# Antibody side chains against a bacterial core-binding domain

This site on a bacterial core-binding (CB) domain-containing protein mixes lysines and arginines with hydrophobic side chains, spread over helices and a connecting loop. A binder has to cover the nonpolar surface while leaving nearby charges with partners or access to water.

Target sequence: MLRRKHYSYRTEQAYIQWIKRYILFHNKRHPKEMGAPEIEAFLTHLAVEEHVAASTQNQALSALLFLLS

Starting antibody Fv: VH: QVQLVQSGAEVKKPGASVKVSCRASGYTFTGFRVSWVRQAPGQGLEWMGWIIPDTGIIDYSQKLQGRVTMTTDTSTNTVYMELRTLQSDDTAVYYCARETFQTPENPSDDHEEVWGQGTTVTVSS VL: DVVMTQSPLSLPVTLGQPASISCRSSQSVLFSNGNNYLNWFQQGPGQSPRRLIYKASTRASGVPDRFSGSGSGTDFTLKISRVEAEDVGVYYCMQDVHSPETFGGGTKVEIK

A model of the two together, with the target as the first chain:
Amino acid sequence: MLRRKHYSYRTEQAYIQWIKRYILFHNKRHPKEMGAPEIEAFLTHLAVEEHVAASTQNQALSALLFLLS
Amino acid sequence: QVQLVQSGAEVKKPGASVKVSCRASGYTFTGFRVSWVRQAPGQGLEWMGWIIPDTGIIDYSQKLQGRVTMTTDTSTNTVYMELRTLQSDDTAVYYCARETFQTPENPSDDHEEVWGQGTTVTVSS
Amino acid sequence: DVVMTQSPLSLPVTLGQPASISCRSSQSVLFSNGNNYLNWFQQGPGQSPRRLIYKASTRASGVPDRFSGSGSGTDFTLKISRVEAEDVGVYYCMQDVHSPETFGGGTKVEIK
């Protein structure tokens, strides 16, 4: 999936790390059984509890939207 | 009683490629992550990457990026690991391992991890 | 890469006595959800590895209760309360929170 969009290798690695963190945040729940509510919860956690900058939150969102595509 | 059966031993020359198969018997790979781990003679374990067959998402070890390809064939319940441009330090036993994801039907943290028997790959000139 | 350092490298033990193996990671393996993604594996002679402990302290299914894990962040311990003959082999700690996932160098447990 990731390789078919012609992303750079470093971009693919960054996205995979975000997807891995998202799965870990949800206690290793299967990504196909997770959707918009789970994405929102993870992004909210990044913003509220980890105090991640908006640009970093947008990178995480981009990665998770790529997972859904 | 899930069992992972890997393809047989391979002897290769430097520069060649090897493709190791890992077949699940009795069950599908649906709902699982499959990892590949190798072990050079007399050495410890080295993670190579994992694939989530349901999604096609793959995380490769950066050390092996560009030389490794992981694929699945859902019709045969098989995952493959191909390593290209082999060098002598790729000589190792290659293992596949399956681990579960949590599901709504089974929300416990119970782990159903299964390992293949290993595939010896020898790279010699 | 996160370096996982085990000690000791070799651990001769007497049957029925306790054993303890240490693992230190170069970066914290404590994830923001409170989980320590630290695993312990056992590999008997000529065998595939087997996960004993995940999330630092949770035993995998079918693992005897003489095995226990503890620790948080960067310092972790595997304990065997009473070593049995079947416990011989090499033990590895492993973190699966950082990419790449990394193993310790191993601790060889043998009966003296």

Residues are numbered sequentially along each chain. All structures were predicted, and every effect described here reflects a computed assessment of the interface rather than a measurement.

## Light-chain F31H/V97D

This design ranked far lower than the start and was dropped. Light-chain Phe31 had rested against target Arg21, Leu24 and Phe25, while Val97 grazed Leu24. The variant could not be placed reliably, perhaps because polar side chains suited that hydrophobic patch poorly.

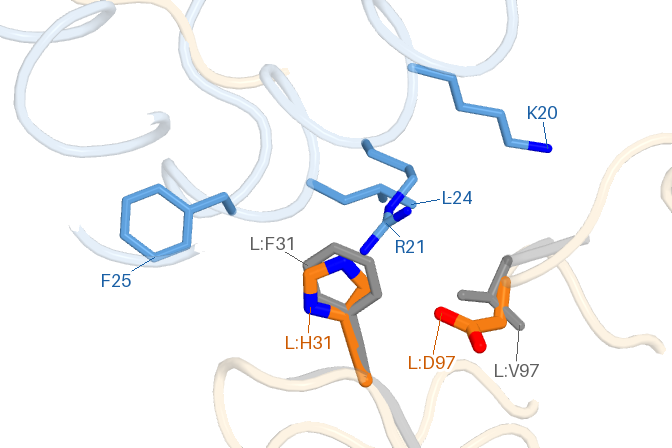
Light-chain F31H/V97D laid onto the earlier pose near target Lys20, Arg21, Leu24 and Phe25, with old side chains gray, new ones orange and target residues blue. Each close-up shows one of several predicted models, with close polar atoms joined by dashes; only those that persist from model to model count as bonds in the text.

## Heavy-chain I57V

The ranking hardly moved, so the start remained the working design. Ile57 had touched target Leu67, whereas the shorter valine met Ile19. Heavy-chain Thr55 picked up Leu67, possibly compensating, although heavy-chain Asp54 lost a backbone hydrogen bond to target Lys32.

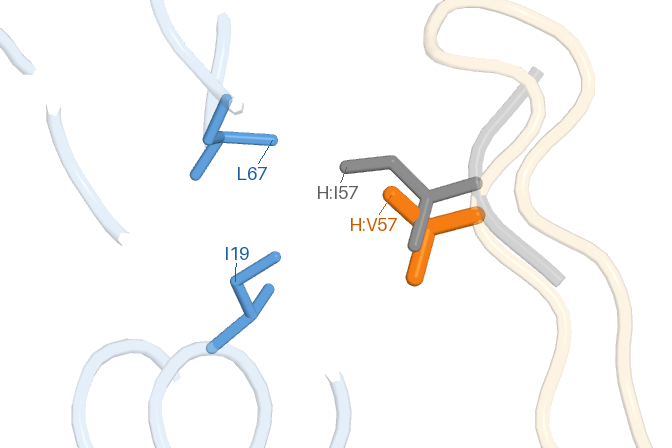
Heavy-chain I57V with target Ile19 and Leu67.

## Heavy-chain E113M

E113M ranked higher and became the working design. Neither side chain made steady contact with the target, so the effect was presumably indirect. Elsewhere, heavy-chain Asp59 gained a hydrogen bond to target Gln17, while heavy-chain Gln102 and His111 settled against target Arg29 and Lys28, respectively.

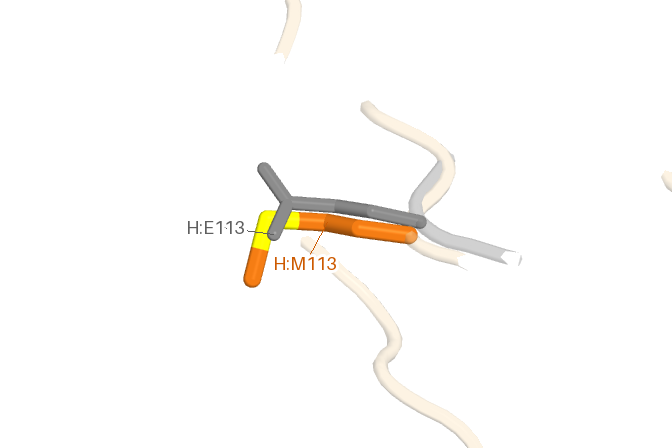
Heavy-chain E113M, with no target residue close enough to draw.

## Heavy-chain G31Q

This swap ranked level with the working design and was not kept. Glutamine, like glycine, only brushed target His30. Heavy-chain Thr30 and Gln62 gained hydrogen bonds to target His30 and Tyr9, but heavy-chain Asp54 lost its bond to His30.

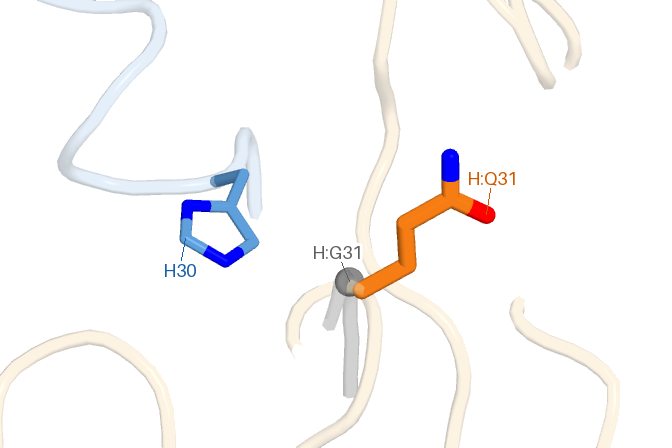
Heavy-chain G31Q beside target His30.

## Heavy-chain P104A and light-chain Y37H/V97I

Together these ranked about the same and were left behind. Heavy-chain Ala104 replaced proline's packing against target Glu33 with a backbone hydrogen bond. Light-chain His37 still touched target Leu24 but lost tyrosine's bond to its backbone and the contact with Lys28. Light-chain Ile97 met Leu24 as valine had. Light-chain Asn33 and Asn35 also lost hydrogen bonds, so this network appeared to have some slack.

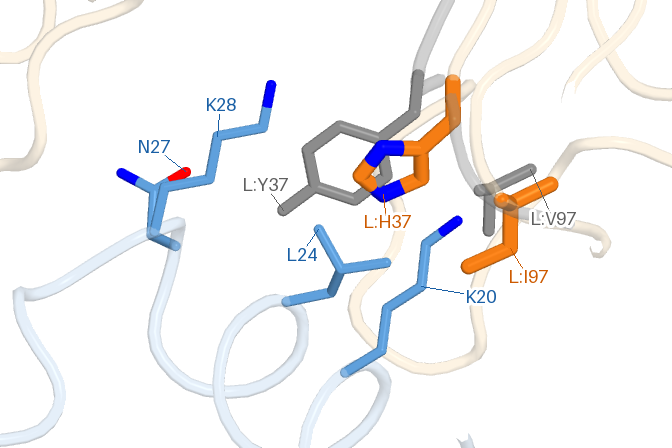
Light-chain Y37H/V97I with target Lys20, Leu24, Asn27 and Lys28.

## Heavy-chain F101D and light-chain N35Q/Y37L

The design ranked far lower, yielded no dependable pose and was discarded. Heavy-chain Phe101 had lain against target Ile23 and the loop from Lys28 to Pro31, a surface that a small, charged aspartate would probably cover poorly. Light-chain Asn35 and Tyr37 had hydrogen-bonded to target Asn27 and the Leu24 backbone, so their replacement may also have contributed.

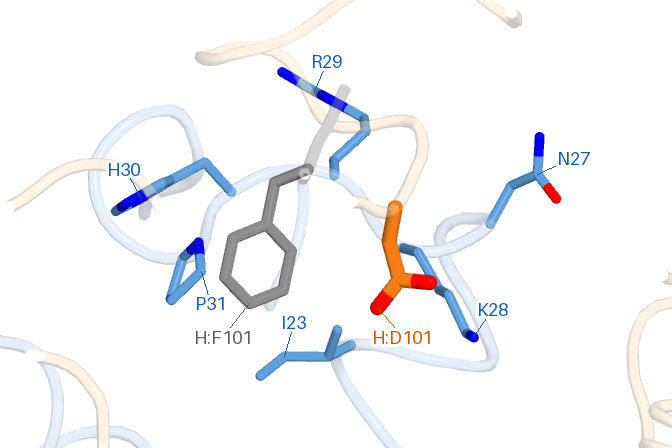
Heavy-chain F101D laid onto the earlier pose near target Ile23 and Asn27 through Pro31.

## Heavy-chain T55I/Q102L

This pair ranked higher and was carried forward. Ile55 added target Pro31 to threonine's contact with Lys32. Leu102 kept glutamine's backbone hydrogen bonds to target Lys28 and His30, and extended its packing from Arg29 to Asn27 and Lys28. Both swaps plausibly helped by covering the loop's carbon-rich parts, though neither was tested alone.

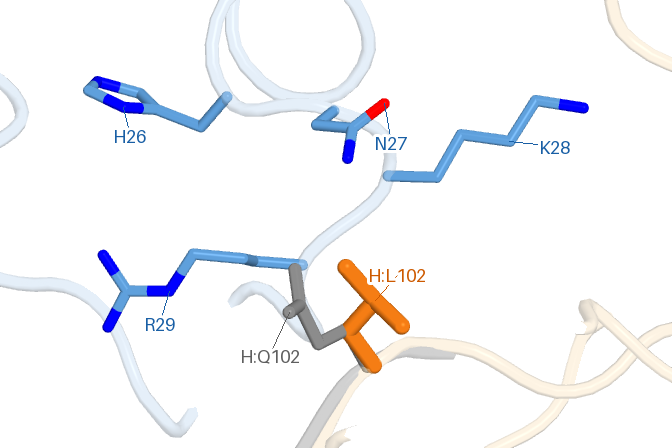
Heavy-chain Q102L with target His26, Asn27, Lys28 and Arg29.

## Heavy-chain F32N

The ranking was essentially unchanged, and the swap was not adopted. Phe32 had only skimmed target His30 and asparagine made no steady contact, suggesting that the ring contributed little.

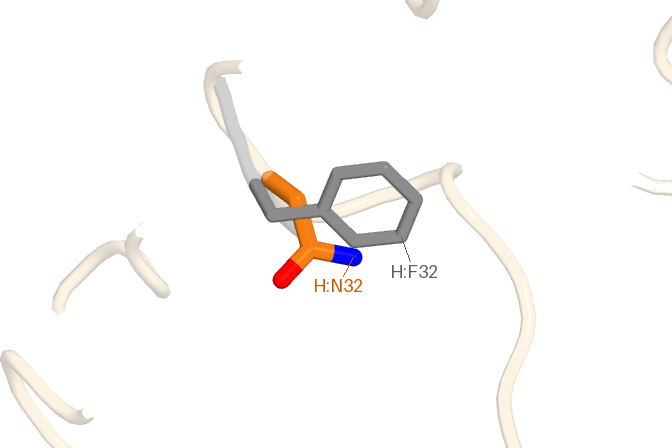
Heavy-chain F32N, with no target residue within drawing range.

## Heavy-chain I57R/L102F

These swaps ranked far lower and were rejected. No convincing pose emerged. Ile57 had lightly touched target Ile19, and arginine would bring positive charge toward an already basic site. Phenylalanine may also have been too bulky where Leu102 fitted against target Asn27, Lys28 and Arg29.

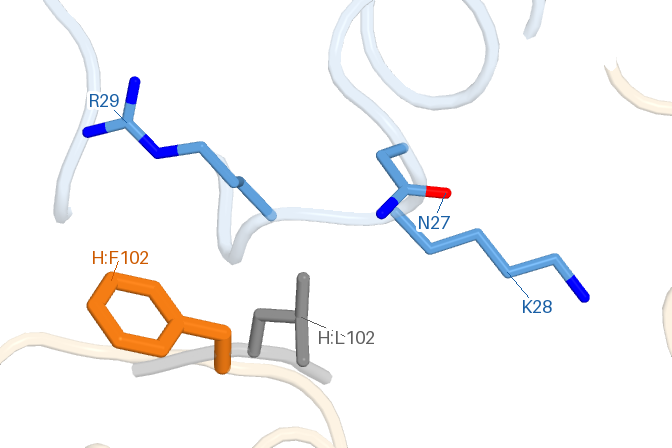
Heavy-chain L102F laid onto the earlier pose near target Asn27, Lys28 and Arg29.

## Heavy-chain G31Y/I57A

The combination ranked lower and was set aside. Tyr31 reached further than glycine, contacting target His30 and hydrogen-bonding to Glu33. Ala57 grazed target Ile16 in place of Ile19, and heavy-chain Phe101 lost target Pro31. Heavy-chain Arg33 also came near the like-charged target Lys20. These shifts may have outweighed the new contacts.

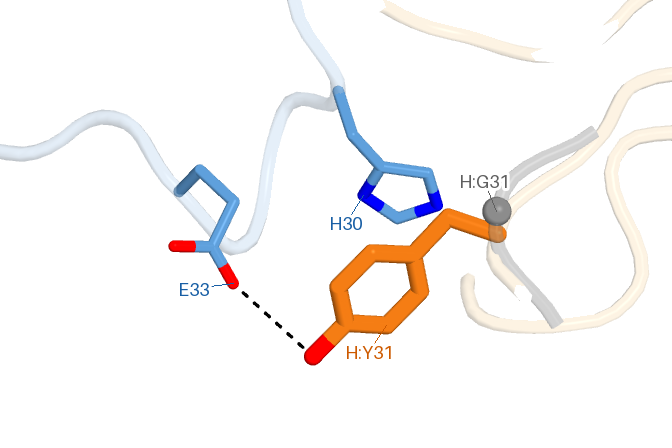
Heavy-chain G31Y with target His30 and Glu33.

## Heavy-chain I58V and light-chain V97S

Ranking far lower, this design was abandoned without a reliable pose. Heavy-chain Ile58 had just reached target Ile16, and light-chain Val97 had leaned on Leu24. Serine's hydroxyl may have suited that leucine poorly, but the swaps were not separated.

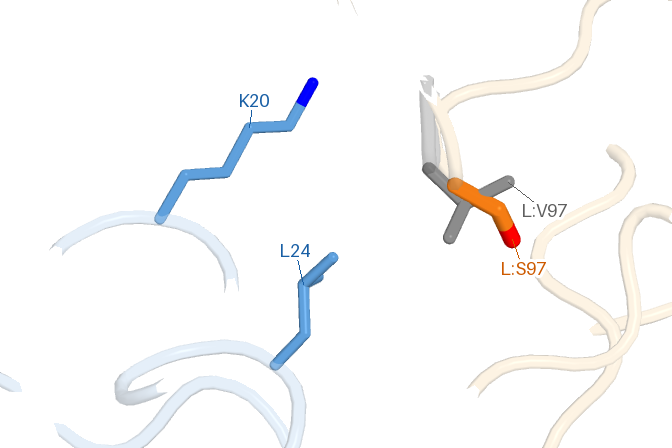
Light-chain V97S laid onto the earlier pose near target Lys20 and Leu24.

## Heavy-chain F32N/T100Q and light-chain V97A

The result ranked alongside the working design, which stayed in place. Heavy-chain position 32 remained marginal to target His30, and position 100 had no steady contact before or after. Light-chain Ala97 touched target Leu24 more lightly than valine, suggesting that a small nonpolar residue sufficed.

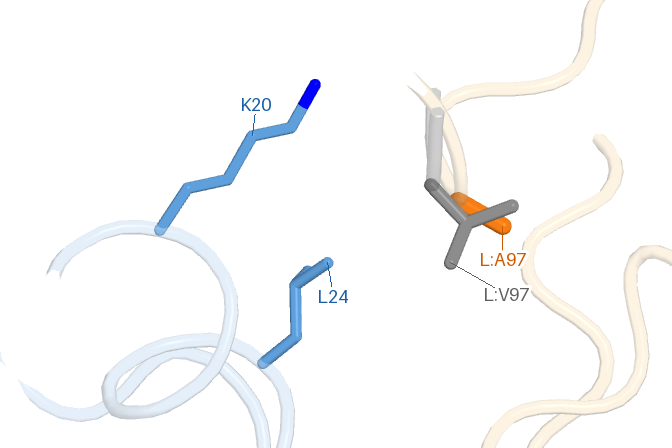
Light-chain V97A with target Lys20 and Leu24.

## Heavy-chain D54Y

On its own, this swap ranked far lower and was dropped. Asp54 had hydrogen-bonded to target His30 and made a backbone hydrogen bond with Lys32. Tyrosine held no steady contact, and light-chain Asn33 lost its packing against target Phe25. The short acidic side chain probably fitted this basic loop in a way that a large ring could not.

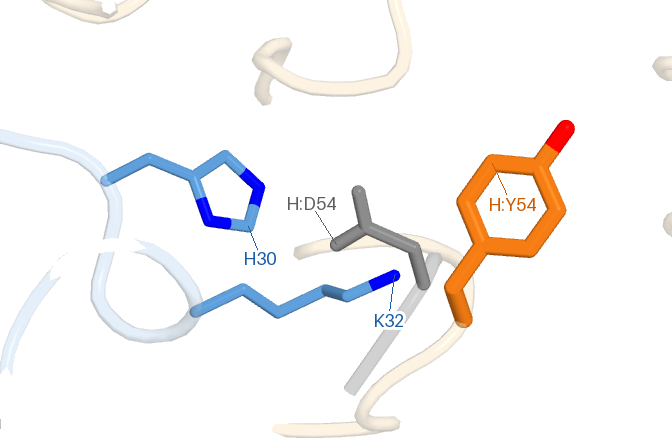
Heavy-chain D54Y with target His30 and Lys32.

## Heavy-chain R33L/D110E and light-chain V97A

This design ranked higher and became the working design. Heavy-chain Arg33 had sat near target Lys28, and leucine removed that like-charge pairing without adding a steady contact. Heavy-chain position 110 had no steady contact either way, while light-chain Ala97 loosened valine's hold on target Leu24 and brushed Lys20. Light-chain Ser32 lost its hydrogen bond to target Glu50. Relief of repulsion was a plausible explanation for the gain, though R33L was never isolated.

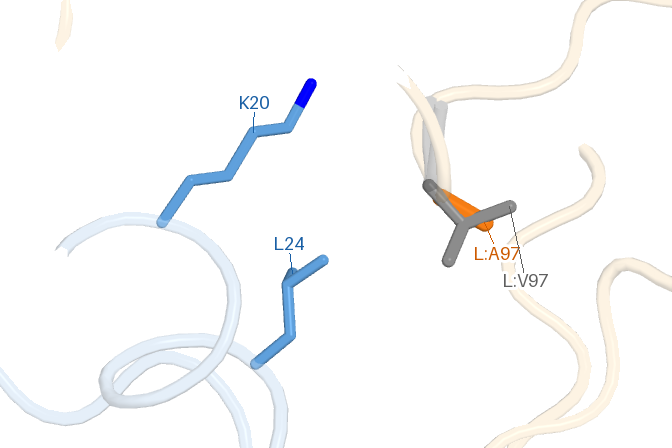
Light-chain V97A beside target Lys20 and Leu24.

## Light-chain F31L/N33D/Y37E

These swaps ranked far lower, gave no trustworthy pose and were not kept. They removed the rings of Phe31 and Tyr37 from around target Leu24. Asn33 and Tyr37 had also hydrogen-bonded to the target backbone there, and carboxylates normally cannot donate such bonds. Acidic residues apparently did not suit every part of this basic site.

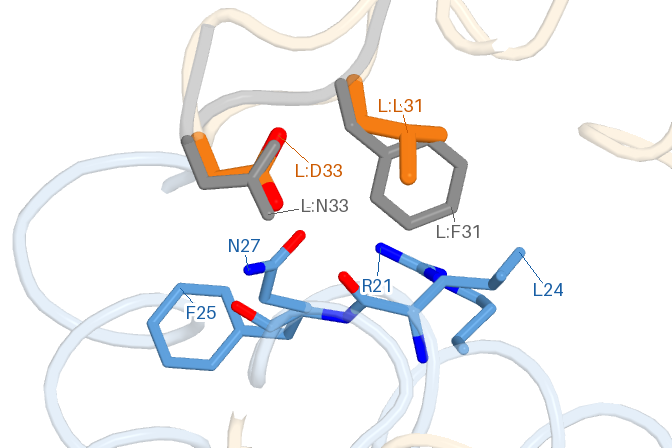
Light-chain F31L/N33D laid onto the earlier pose near target Arg21, Leu24, Phe25 and Asn27.

## Heavy-chain I58Q and light-chain N35D

The pair ranked lower, leaving the working design unchanged. Heavy-chain Ile58 had packed against target Met1 and shared a backbone hydrogen bond with it, whereas glutamine merely grazed Ile16. Light-chain Asp35 lost asparagine's hydrogen bond to target Asn27, and heavy-chain Trp50 shifted from target Lys20 to Ile16. Either swap could have been responsible.

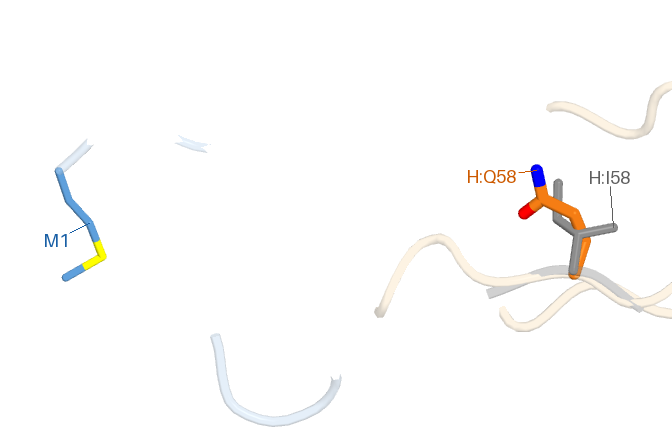
Heavy-chain I58Q with target Met1.

## The resulting design

The best design combined heavy-chain R33L/T55I/Q102L/D110E/E113M with light-chain V97A. It ranked far higher than the start, and its interface was predicted with confidence.

Final sequence: VH: QVQLVQSGAEVKKPGASVKVSCRASGYTFTGFLVSWVRQAPGQGLEWMGWIIPDIGIIDYSQKLQGRVTMTTDTSTNTVYMELRTLQSDDTAVYYCARETFLTPENPSDEHEMVWGQGTTVTVSS VL: DVVMTQSPLSLPVTLGQPASISCRSSQSVLFSNGNNYLNWFQQGPGQSPRRLIYKASTRASGVPDRFSGSGSGTDFTLKISRVEAEDVGVYYCMQDAHSPETFGGGTKVEIK

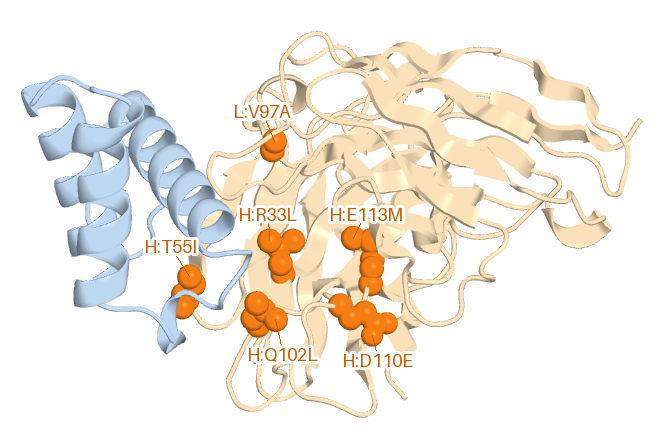
The final complex, with the target pale blue, the binder pale orange and side chains differing from the start as orange spheres.

## What the target wants from a binder

Along the target loop from Asn27 to Lys32, the predictions favored nonpolar cover from heavy-chain Phe101, Leu102 and Ile55, with backbone hydrogen bonds from Leu102. The clearest single-swap evidence supported keeping the short, acidic heavy-chain Asp54 beside target His30.

Around target Leu24 and Phe25, they favored an aromatic light-chain Phe31 and a nonpolar residue at light-chain 97, where alanine, valine and isoleucine all appeared tolerable. Neutral hydrogen-bonding side chains at light-chain 33, 35 and 37 lined the neighboring backbone and target Asn27.

The target's lysines were met by acids in the final model: heavy-chain Glu99 and light-chain Asp96 paired with Lys28, and light-chain Glu101 with Lys20. The predictions leaned against positive charge at heavy-chain 33 or 57, acids on the hydrophobic patch and bulky rings at heavy-chain 54 or 102. Most of these preferences were inferred from combined swaps, and whether any design really binds remains unknown.